Student: The target is a FecR protein domain-containing protein, with this sequence: MSGFSRAGCCALAWSLLLIGSATAQPATDVGCTASPSAAGTQVWRCDNGITIVAENGARFELKDVNRDGHIDTVELSGKALLVEVPRKPGGNPFKVLTPQAIAAVRGTKWAVDVAETKTSVFVANGRVGVTRRVARGRGAVLGPGEGVDVEASGPLTVKTWGQPRVDALMARLGQ

The starting binder is a nanobody: EVQLVESGGGLVQAGGSLRLSCVASGITLRGRLMAWYRQPPGNERDWVATIIDDVTLYADSVKGRFTVSRDNAKNTLYLQMNSLEPEDTATYYCWDFYEDIWGQGTLVTVSS

Co-folded model of the target and the binder:
């Protein structure tokens, strides 16, 4: 009555091939998607056209403070980001917050770098308005090729950055 | 079309107060980097105050006397000016960083 031999050798080749797609992927409520990068950086592309390149090990949070479903704010607490923000007349503002600074942008490609006691901002293209996080002193407006170092106190001195400094920061951002 | 329209300027005696308004259309002011500037007669335009989110910044010459604020429901930026001095006489402008636009200005004259 019933009895068939079974030769089960076919259980080994499955499932392991799916490991290559295991990604902890950060899908955010702000309309941004992380993309894998061969350069060791992390690239975020957002549905409002904003692109963020994060240095390896950067610590940041993407936020929608206005609650309109789109990123409008990034909080950066360590290392660097490269941010590209398209110009949209009448558009919503975009900001980056750091321990030392607030940066508001207009049609920009720019970098922000947070060290323990200092935020550095560099503008490749467009304009960036930078103020100290503490309500003290005047802010600064940066154009292409300019940067500023923001510390707990002291003036915000805008300078044209020398190419070696620019290159060093951009290399950390995979550029 | 984006517009900023200032109002509230006028003639006031030293020690007096005025509140300037800047009404925006074509943009929502919430969260934006906005500023007040002033141009004294025959001089360059000088920075007065800036607001971004809840952070406010003031020129030393007005600190403690002037207050910038924003009413998101009315889409309006304010400059409250107290203890006015003759050197505060100027045309006052509001400015939006993002659109890089100015209002038409409102004249404040402080008499001694």
């Amino acid at each position: 009555m019933s009895g068939f031999s079974r030769a089960g050798c076919c259980a080994l080749a499955w499932s392991l091939l799916l490991i290559g797609s295991a990604t902890a992927q950060p899908a955010t409520d702000v309309g941004c998607t992380a993309s894998p990068s061969a350069a060791g950086t992390q690239v975020w592309r957002c549905d409002n056209g904003i692109t963020i390149v994060a240095e390896n090990g950067a610590r940041f949070e993407l936020k929608d403070v206005n609650r309109d479903g789109h990123i409008d704010t990034v909080e950066l607490s360590g290392k660097a980001l490269l941010v590209e923000v398209p110009r949209k007349p009448g558009g919503n503002p975009f900001k980056v917050l750091t321990p030392q600074a607030i940066a508001a942008v207009r049609g920009t490609k720019w970098a922000v770098d947070v060290a323990e006691t200092k935020t550095s901002v560099f503008v490749a293209n467009g304009r960036v308005g930078v103020t100290r996080r503490v309500a003290r002193g005047r802010g600064a407006v940066l154009g292409p090729g300019e940067g500023v170092d923001v510390e707990a106190s002291g003036p915000l001195t805008v300078k044209t950055w020398g190419q070696p400094r620019v290159d060093a920061l951009m290399a950390r951002l995979g550029q | 079309e984006v517009q900023l329209v200032e109002s509230g300027g006028g003639l006031v005696q030293a020690g007096g107060s005025l509140r300037l308004s800047c009404v925006a259309s074509g943009i929502t002011l919430r969260g934006r980097l906005m500023a007040w500037y002033r141009q004294p007669p025959g001089n360059e335009r000088d920075w007065v105050a800036t607001i971004i989110d809840d952070v406010t910044l003031y020129a030393d010459s007005v600190k403690g006397r002037f207050t910038v604020s924003r009413d998101n429901a009315k889409n309006t930026l304010y400059l409250q000016m107290n203890s006015l001095e003759p050197e505060d006489t100027a045309t006052y402008y509001c400015w939006d960083f993002y659109e890089d636009i100015w209002g038409q200005g409102t004249l404040v004259t402080v008499s001694s």

Where do they meet?

Tutor: Numbering sequentially along each chain, the site covers target strands bearing Ile102, Ala104, Val105 and Gly129, with Lys95, Arg106 and Arg127 adding positive charge. It includes two basic target loops, around Gly90 and Ala135. All structures and outcomes here are computed predictions of the interface, not measurements. Each trial edits the parent, the best nanobody so far.

Student: Is the I52W+T56Y variant a poorer binder than the parent?

Tutor: Yes, it is predicted to be far poorer. In the parent's CDR2, Ile52 rests against target Lys95 and Ile102, while Thr56 only grazes Ala135. The variant has no reliable pose. Two large rings may crowd this edge, but neither can be blamed alone.

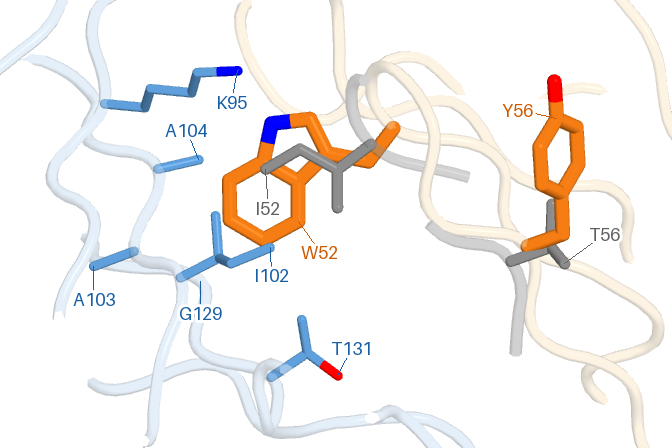
I52W+T56Y near target Lys95 and Ile102, with old side chains gray, new ones orange and target residues blue. Dashes in these pictures mark polar contacts in a single prediction; the description keeps to bonds found in a majority of the models.

Student: What is your verdict on L57H: help, hindrance or neither?

Tutor: A predicted help. Leu57 in CDR2 lies against target Thr131, Ala135 and Arg136. Histidine keeps that packing and adds hydrogen bonds to the backbone of Arg132 and Val134. Its ring nitrogens can engage polar backbone groups as leucine's side chain cannot, which probably explains the gain. L57H joins the parent.

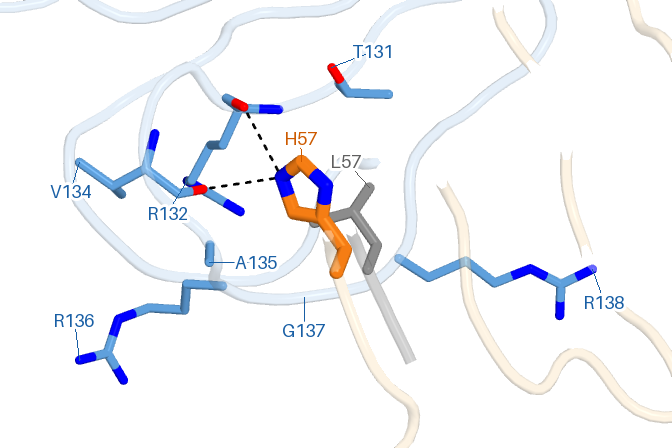
L57H with target Thr131, Arg132, Val134, Ala135 and Arg136.

Student: Is binding worse or better with T28H+F97L?

Tutor: Much worse in the prediction, with no dependable pose. Thr28 in CDR1 hardly reaches target Asn92, whereas Phe97 in CDR3 covers Ala104, Val105, Arg127 through Gly129, and Val141. Leucine may fill that patch less well than a flat ring, though the edits are not separated.

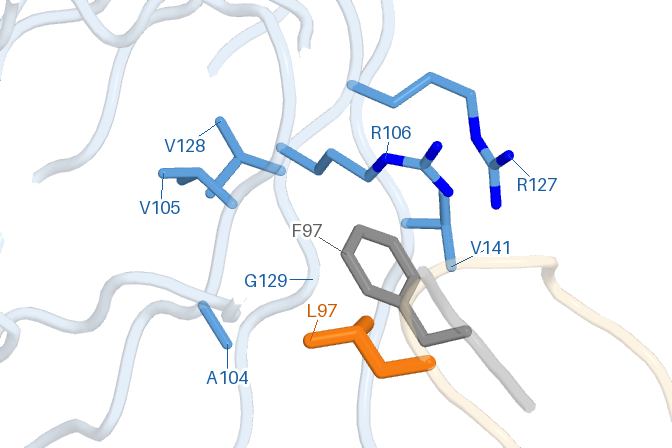
F97L with target Ala104, Val105, Gly129 and Val141.

Student: Does F97W alone make a poorer binder?

Tutor: Yes, far poorer as modelled. Phe97 has that broad packing and a backbone hydrogen bond to target Arg127, but with tryptophan no convincing pose emerges. Being aromatic is apparently not enough; the double ring may be too large.

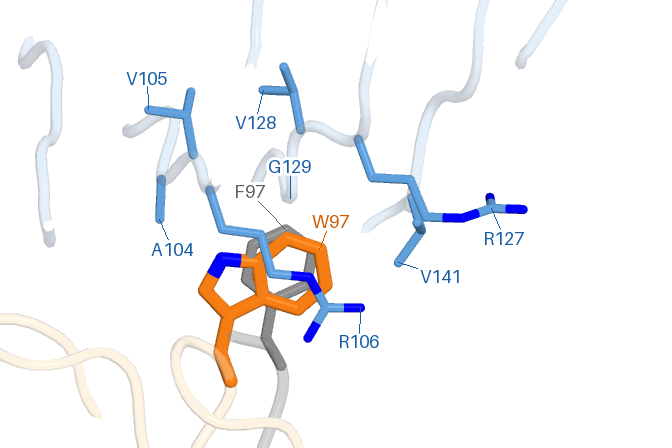
F97W with target Ala104, Val105, Arg127 and Val141.

Student: Does E99D help or hinder?

Tutor: It is predicted to help. The parent's Glu99, in CDR3, hydrogen-bonds to the backbone of target Gly90. Aspartate retains that bond and forms a salt bridge with Arg87. Nearby, the nanobody's Tyr98 gains a hydrogen bond to target Asn92, and Phe97's backbone bond switches from Arg127 to Arg106, although some contact with Lys95 is lost. The shorter acid may seat CDR3 better. E99D is carried forward.

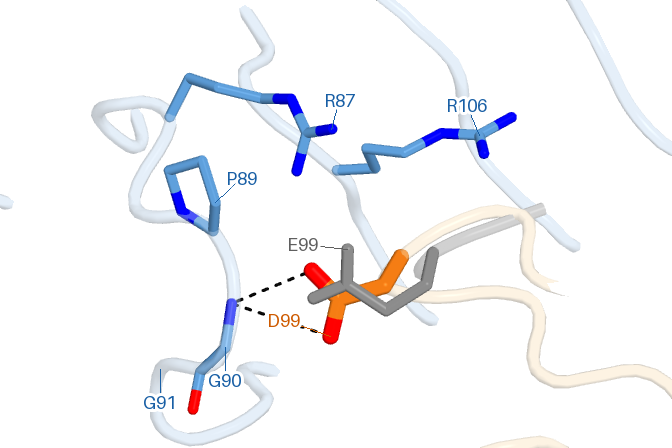
E99D with target Arg87, Pro89 and Gly90.

Student: Is binding better or worse with H57R?

Tutor: Far worse, the prediction says. His57 bonds to the backbone of target Arg132 and Val134; arginine bonds to that of Arg132, Arg133 and Ala135, and also reaches Gly137. These contacts don't explain the drop. One possibility is that a positive charge is unwelcome beside this arginine-rich loop.

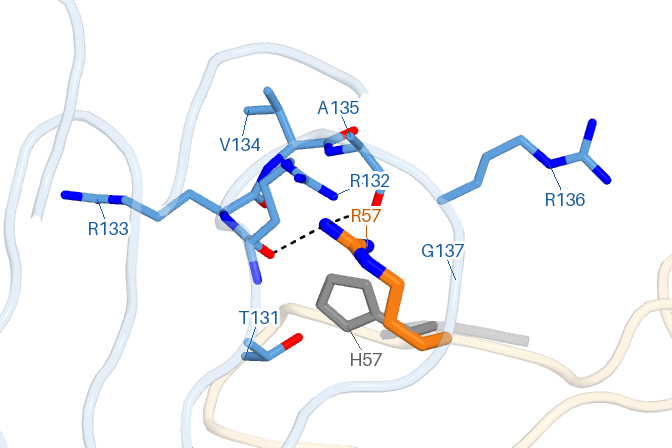
H57R with the target stretch from Thr131 to Gly137.

Student: Is the I27S+D100M variant poorer than the parent?

Tutor: Yes, much poorer by prediction, and it has no trustworthy pose. Ile27 in CDR1 leans on target Gly90, and Asp100 in CDR3 forms a salt bridge with Arg106. Serine offers less nonpolar surface and methionine has no charge, so either loss could matter.

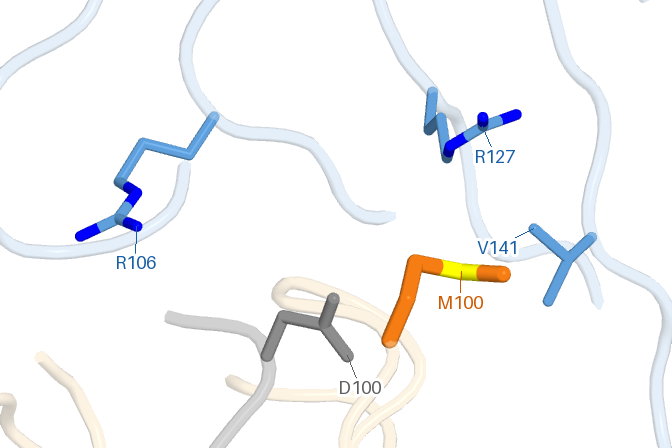
D100M with target Arg106, Arg127 and Val141.

Student: What is the verdict on F97W, now that the parent has Asp99?

Tutor: Again a large predicted hindrance. This time there is a pose: tryptophan keeps most of phenylalanine's contacts but loses target Val141. Despite some new contacts elsewhere, the nanobody's Leu33 leaves target Gly129 and its Tyr98 leaves Asn92. The bigger ring seems to disturb its neighbors.

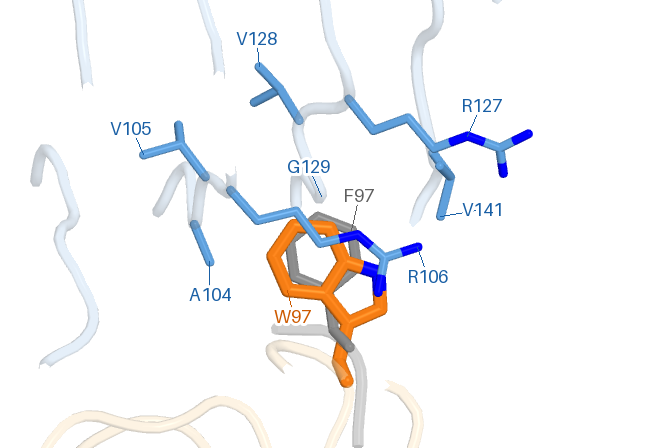
F97W in the Asp99 parent, with target Ala104, Arg106, Gly129 and Val141.

Student: Is binding worse or better with D99N?

Tutor: It is expected to be far worse. Asparagine is about aspartate's size but neutral. It loses both the salt bridge to target Arg87 and the hydrogen bond to Gly90, and merely brushes the surface. The nanobody's Tyr98 also loses target Asn92. This suggests that the negative charge helps position CDR3.

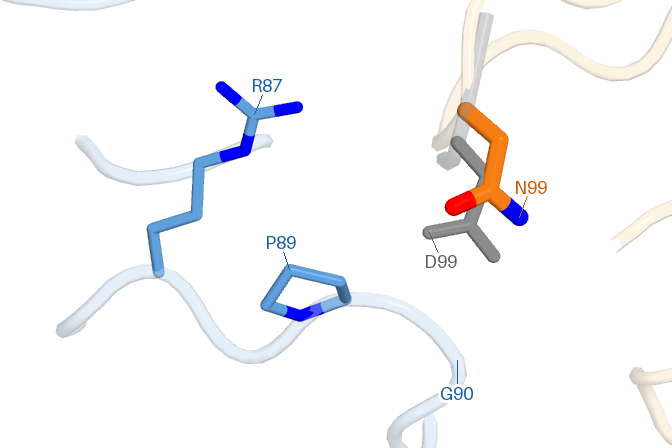
D99N with target Arg87, Pro89 and Gly90.

Student: Does M34L+Y98N give a poorer binder?

Tutor: No, a better one in the prediction. Position 34 in CDR1 has no consistent target contact with either residue. Tyr98 hydrogen-bonds to the backbone of target Lys88 and Asn92 and packs along Gly91 through Pro93, while asparagine touches the target only lightly. The contacts don't account for the gain, and neither edit can take sole credit. Both enter the parent, whose Asp99 now lies against target Pro89 and bonds to Gly90, without the Arg87 bridge.

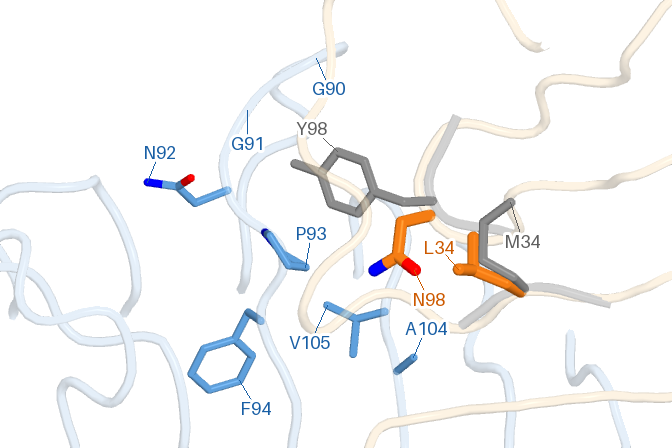
Y98N+M34L with target Gly91, Asn92, Pro93 and Phe94.

Student: Is L33P+D99E a help or a hindrance?

Tutor: A large computed hindrance, leaving no credible pose. Leu33 in CDR1 covers target Ala104 and Gly129, and proline could both shrink that contact and bend the backbone. Glutamate lengthens the side chain beside Gly90, but earlier designs held a pose with it, so proline is the stronger suspect, though unproven.

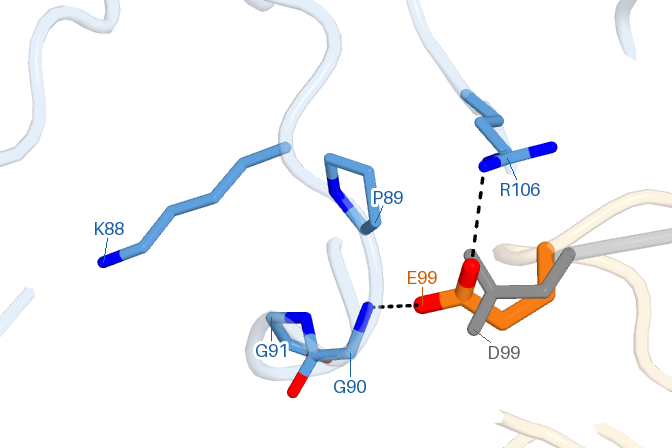
D99E with target Lys88, Pro89 and Gly90.

Student: Is binding better or worse with L33H+F97Y?

Tutor: Much worse as predicted, and the pose is uncertain. The nanobody's Leu33 and Phe97 both sit on target Ala104 and Gly129. Each edit brings a polar group to this largely nonpolar patch, where it may lack a partner. Their separate effects are unknown.

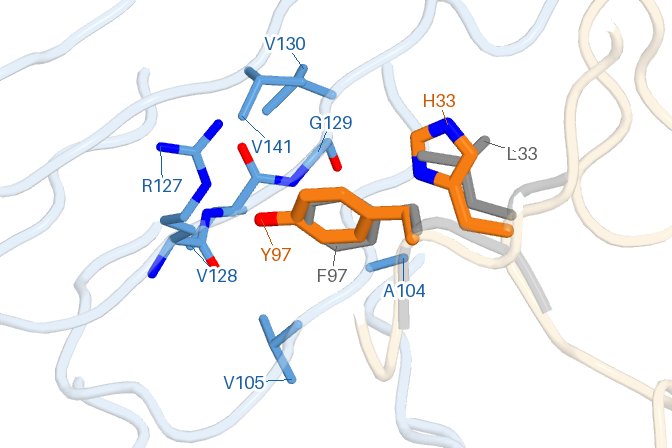
F97Y+L33H with target Ala104, Val105, Gly129 and Val141.

Student: Is the R30G+D99T variant a poorer binder?

Tutor: Yes, it is modelled as poorer. Position 30 in CDR1 only skims target Pro93, before and after. Thr99 touches Gly90 but lacks aspartate's hydrogen bond there and its Pro89 contact. The nanobody's Arg32 shifts from target Gly91 and Pro93 to Gly90, and new backbone bonds from its Asn98 apparently don't compensate. Losing the acid could be responsible, but so could a more flexible CDR1.

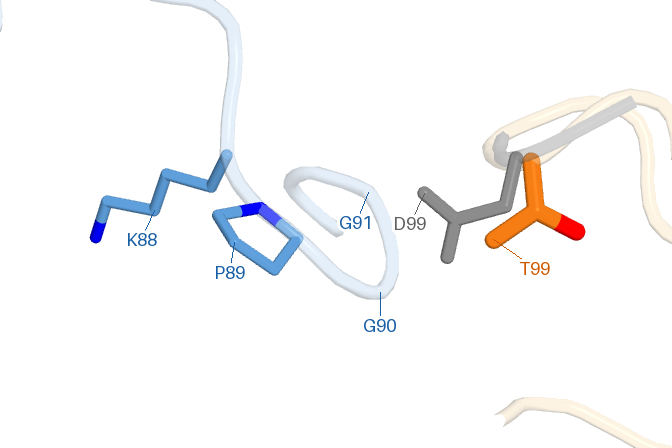
D99T with target Pro89, Gly90 and Gly91.

Student: How would you judge L33S: help, hindrance or neither?

Tutor: A large hindrance, by the prediction. Leucine spans target Ala104 and Gly129, while serine scarcely reaches Ala104. The nanobody's Asn98 gains a hydrogen bond to the backbone of target Val105, yet the design still falls. These small target residues seem to need a substantial nonpolar side chain over them.

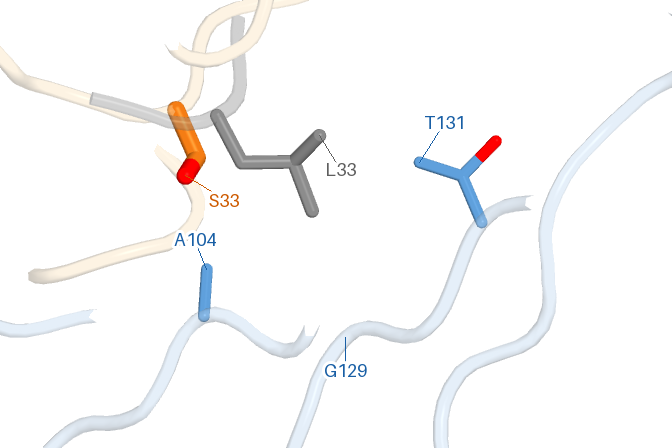
L33S with target Ala104, Gly129 and Thr131.

Student: Is binding worse or better with T56M?

Tutor: Neither; it is predicted to be about the same. Threonine and methionine both just graze target Ala135, so there is probably little to gain here. The neighboring His57 loses its contact with target Thr131 at no clear cost. The parent keeps Thr56.

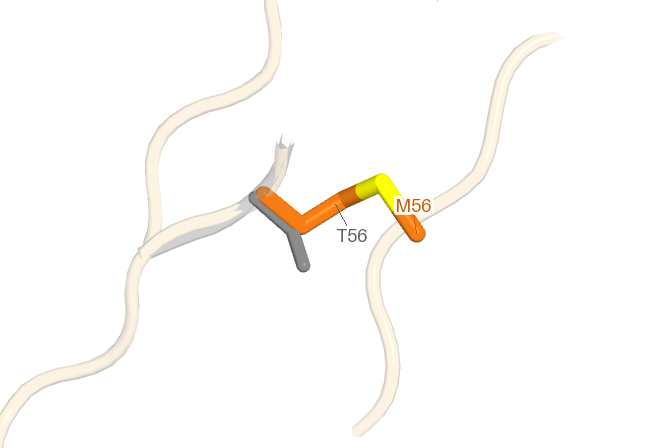
T56M, with no target residue close enough to be drawn.

Student: Does T56M+H57L make a poorer binder than the parent?

Tutor: Yes, far poorer in the prediction, with no reliable pose. Since T56M alone changes little, H57L is the likely cause: leucine cannot make histidine's side-chain hydrogen bonds to the target's backbone at Arg132 and Val134. The starting design does hold a pose with Leu57, so the size of the loss may depend on the other edits present.

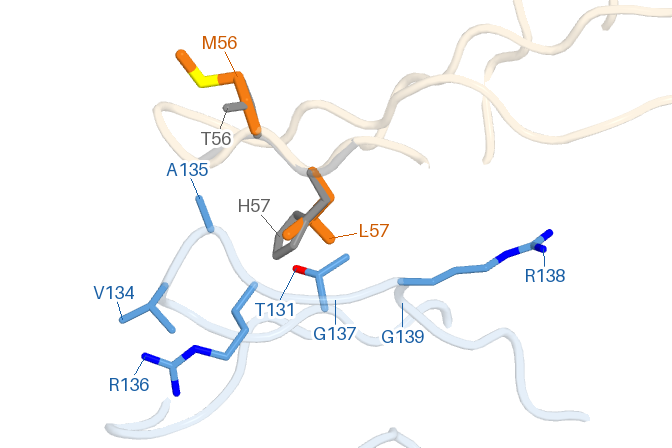
H57L+T56M laid onto the earlier design's pose, with target Thr131, Val134, Ala135 and Arg136.

Student: Which design is best overall?

Tutor: The one carrying M34L+L57H+Y98N+E99D. It is predicted to bind far better than the start, with a confidently modelled interface. Its sequence is: EVQLVESGGGLVQAGGSLRLSCVASGITLRGRLLAWYRQPPGNERDWVATIIDDVTHYADSVKGRFTVSRDNAKNTLYLQMNSLEPEDTATYYCWDFNDDIWGQGTLVTVSS

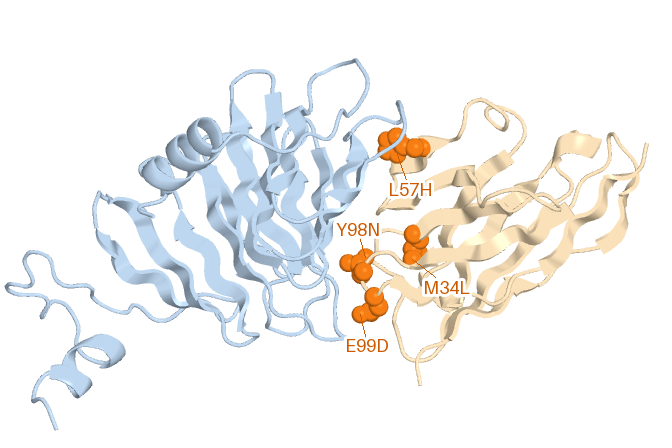
The whole final complex, with the target pale blue, the binder pale orange and the side chains that differ from the start as orange spheres.

Student: What does this target want from a binder?

Tutor: The predictions favor a nonpolar center, with the binder's Phe97 and Leu33 covering the target strands around Ala104 and Gly129. Around it, they favor histidine at binder position 57, bonding to the backbone of target Arg132 and Val134, and a short acid at 99, beside target Gly90.

The best design also keeps Asp100 paired with target Arg106, Asp53 with Lys95, Ile52 and Val55 on Ile102, Ile27 and Arg32 on the Gly90 loop, and framework Trp47 on Arg138, though none is tested alone. Binder position 56 tolerates methionine, and 98 does not need tyrosine, at least alongside Leu34.

The predictions argue against tryptophan at 97, serine at 33, arginine or a return to leucine at 57, and removing the charge at 99. On this basic surface, they appear to reward well-fitted side chains and well-placed acids more than added bulk or extra contacts.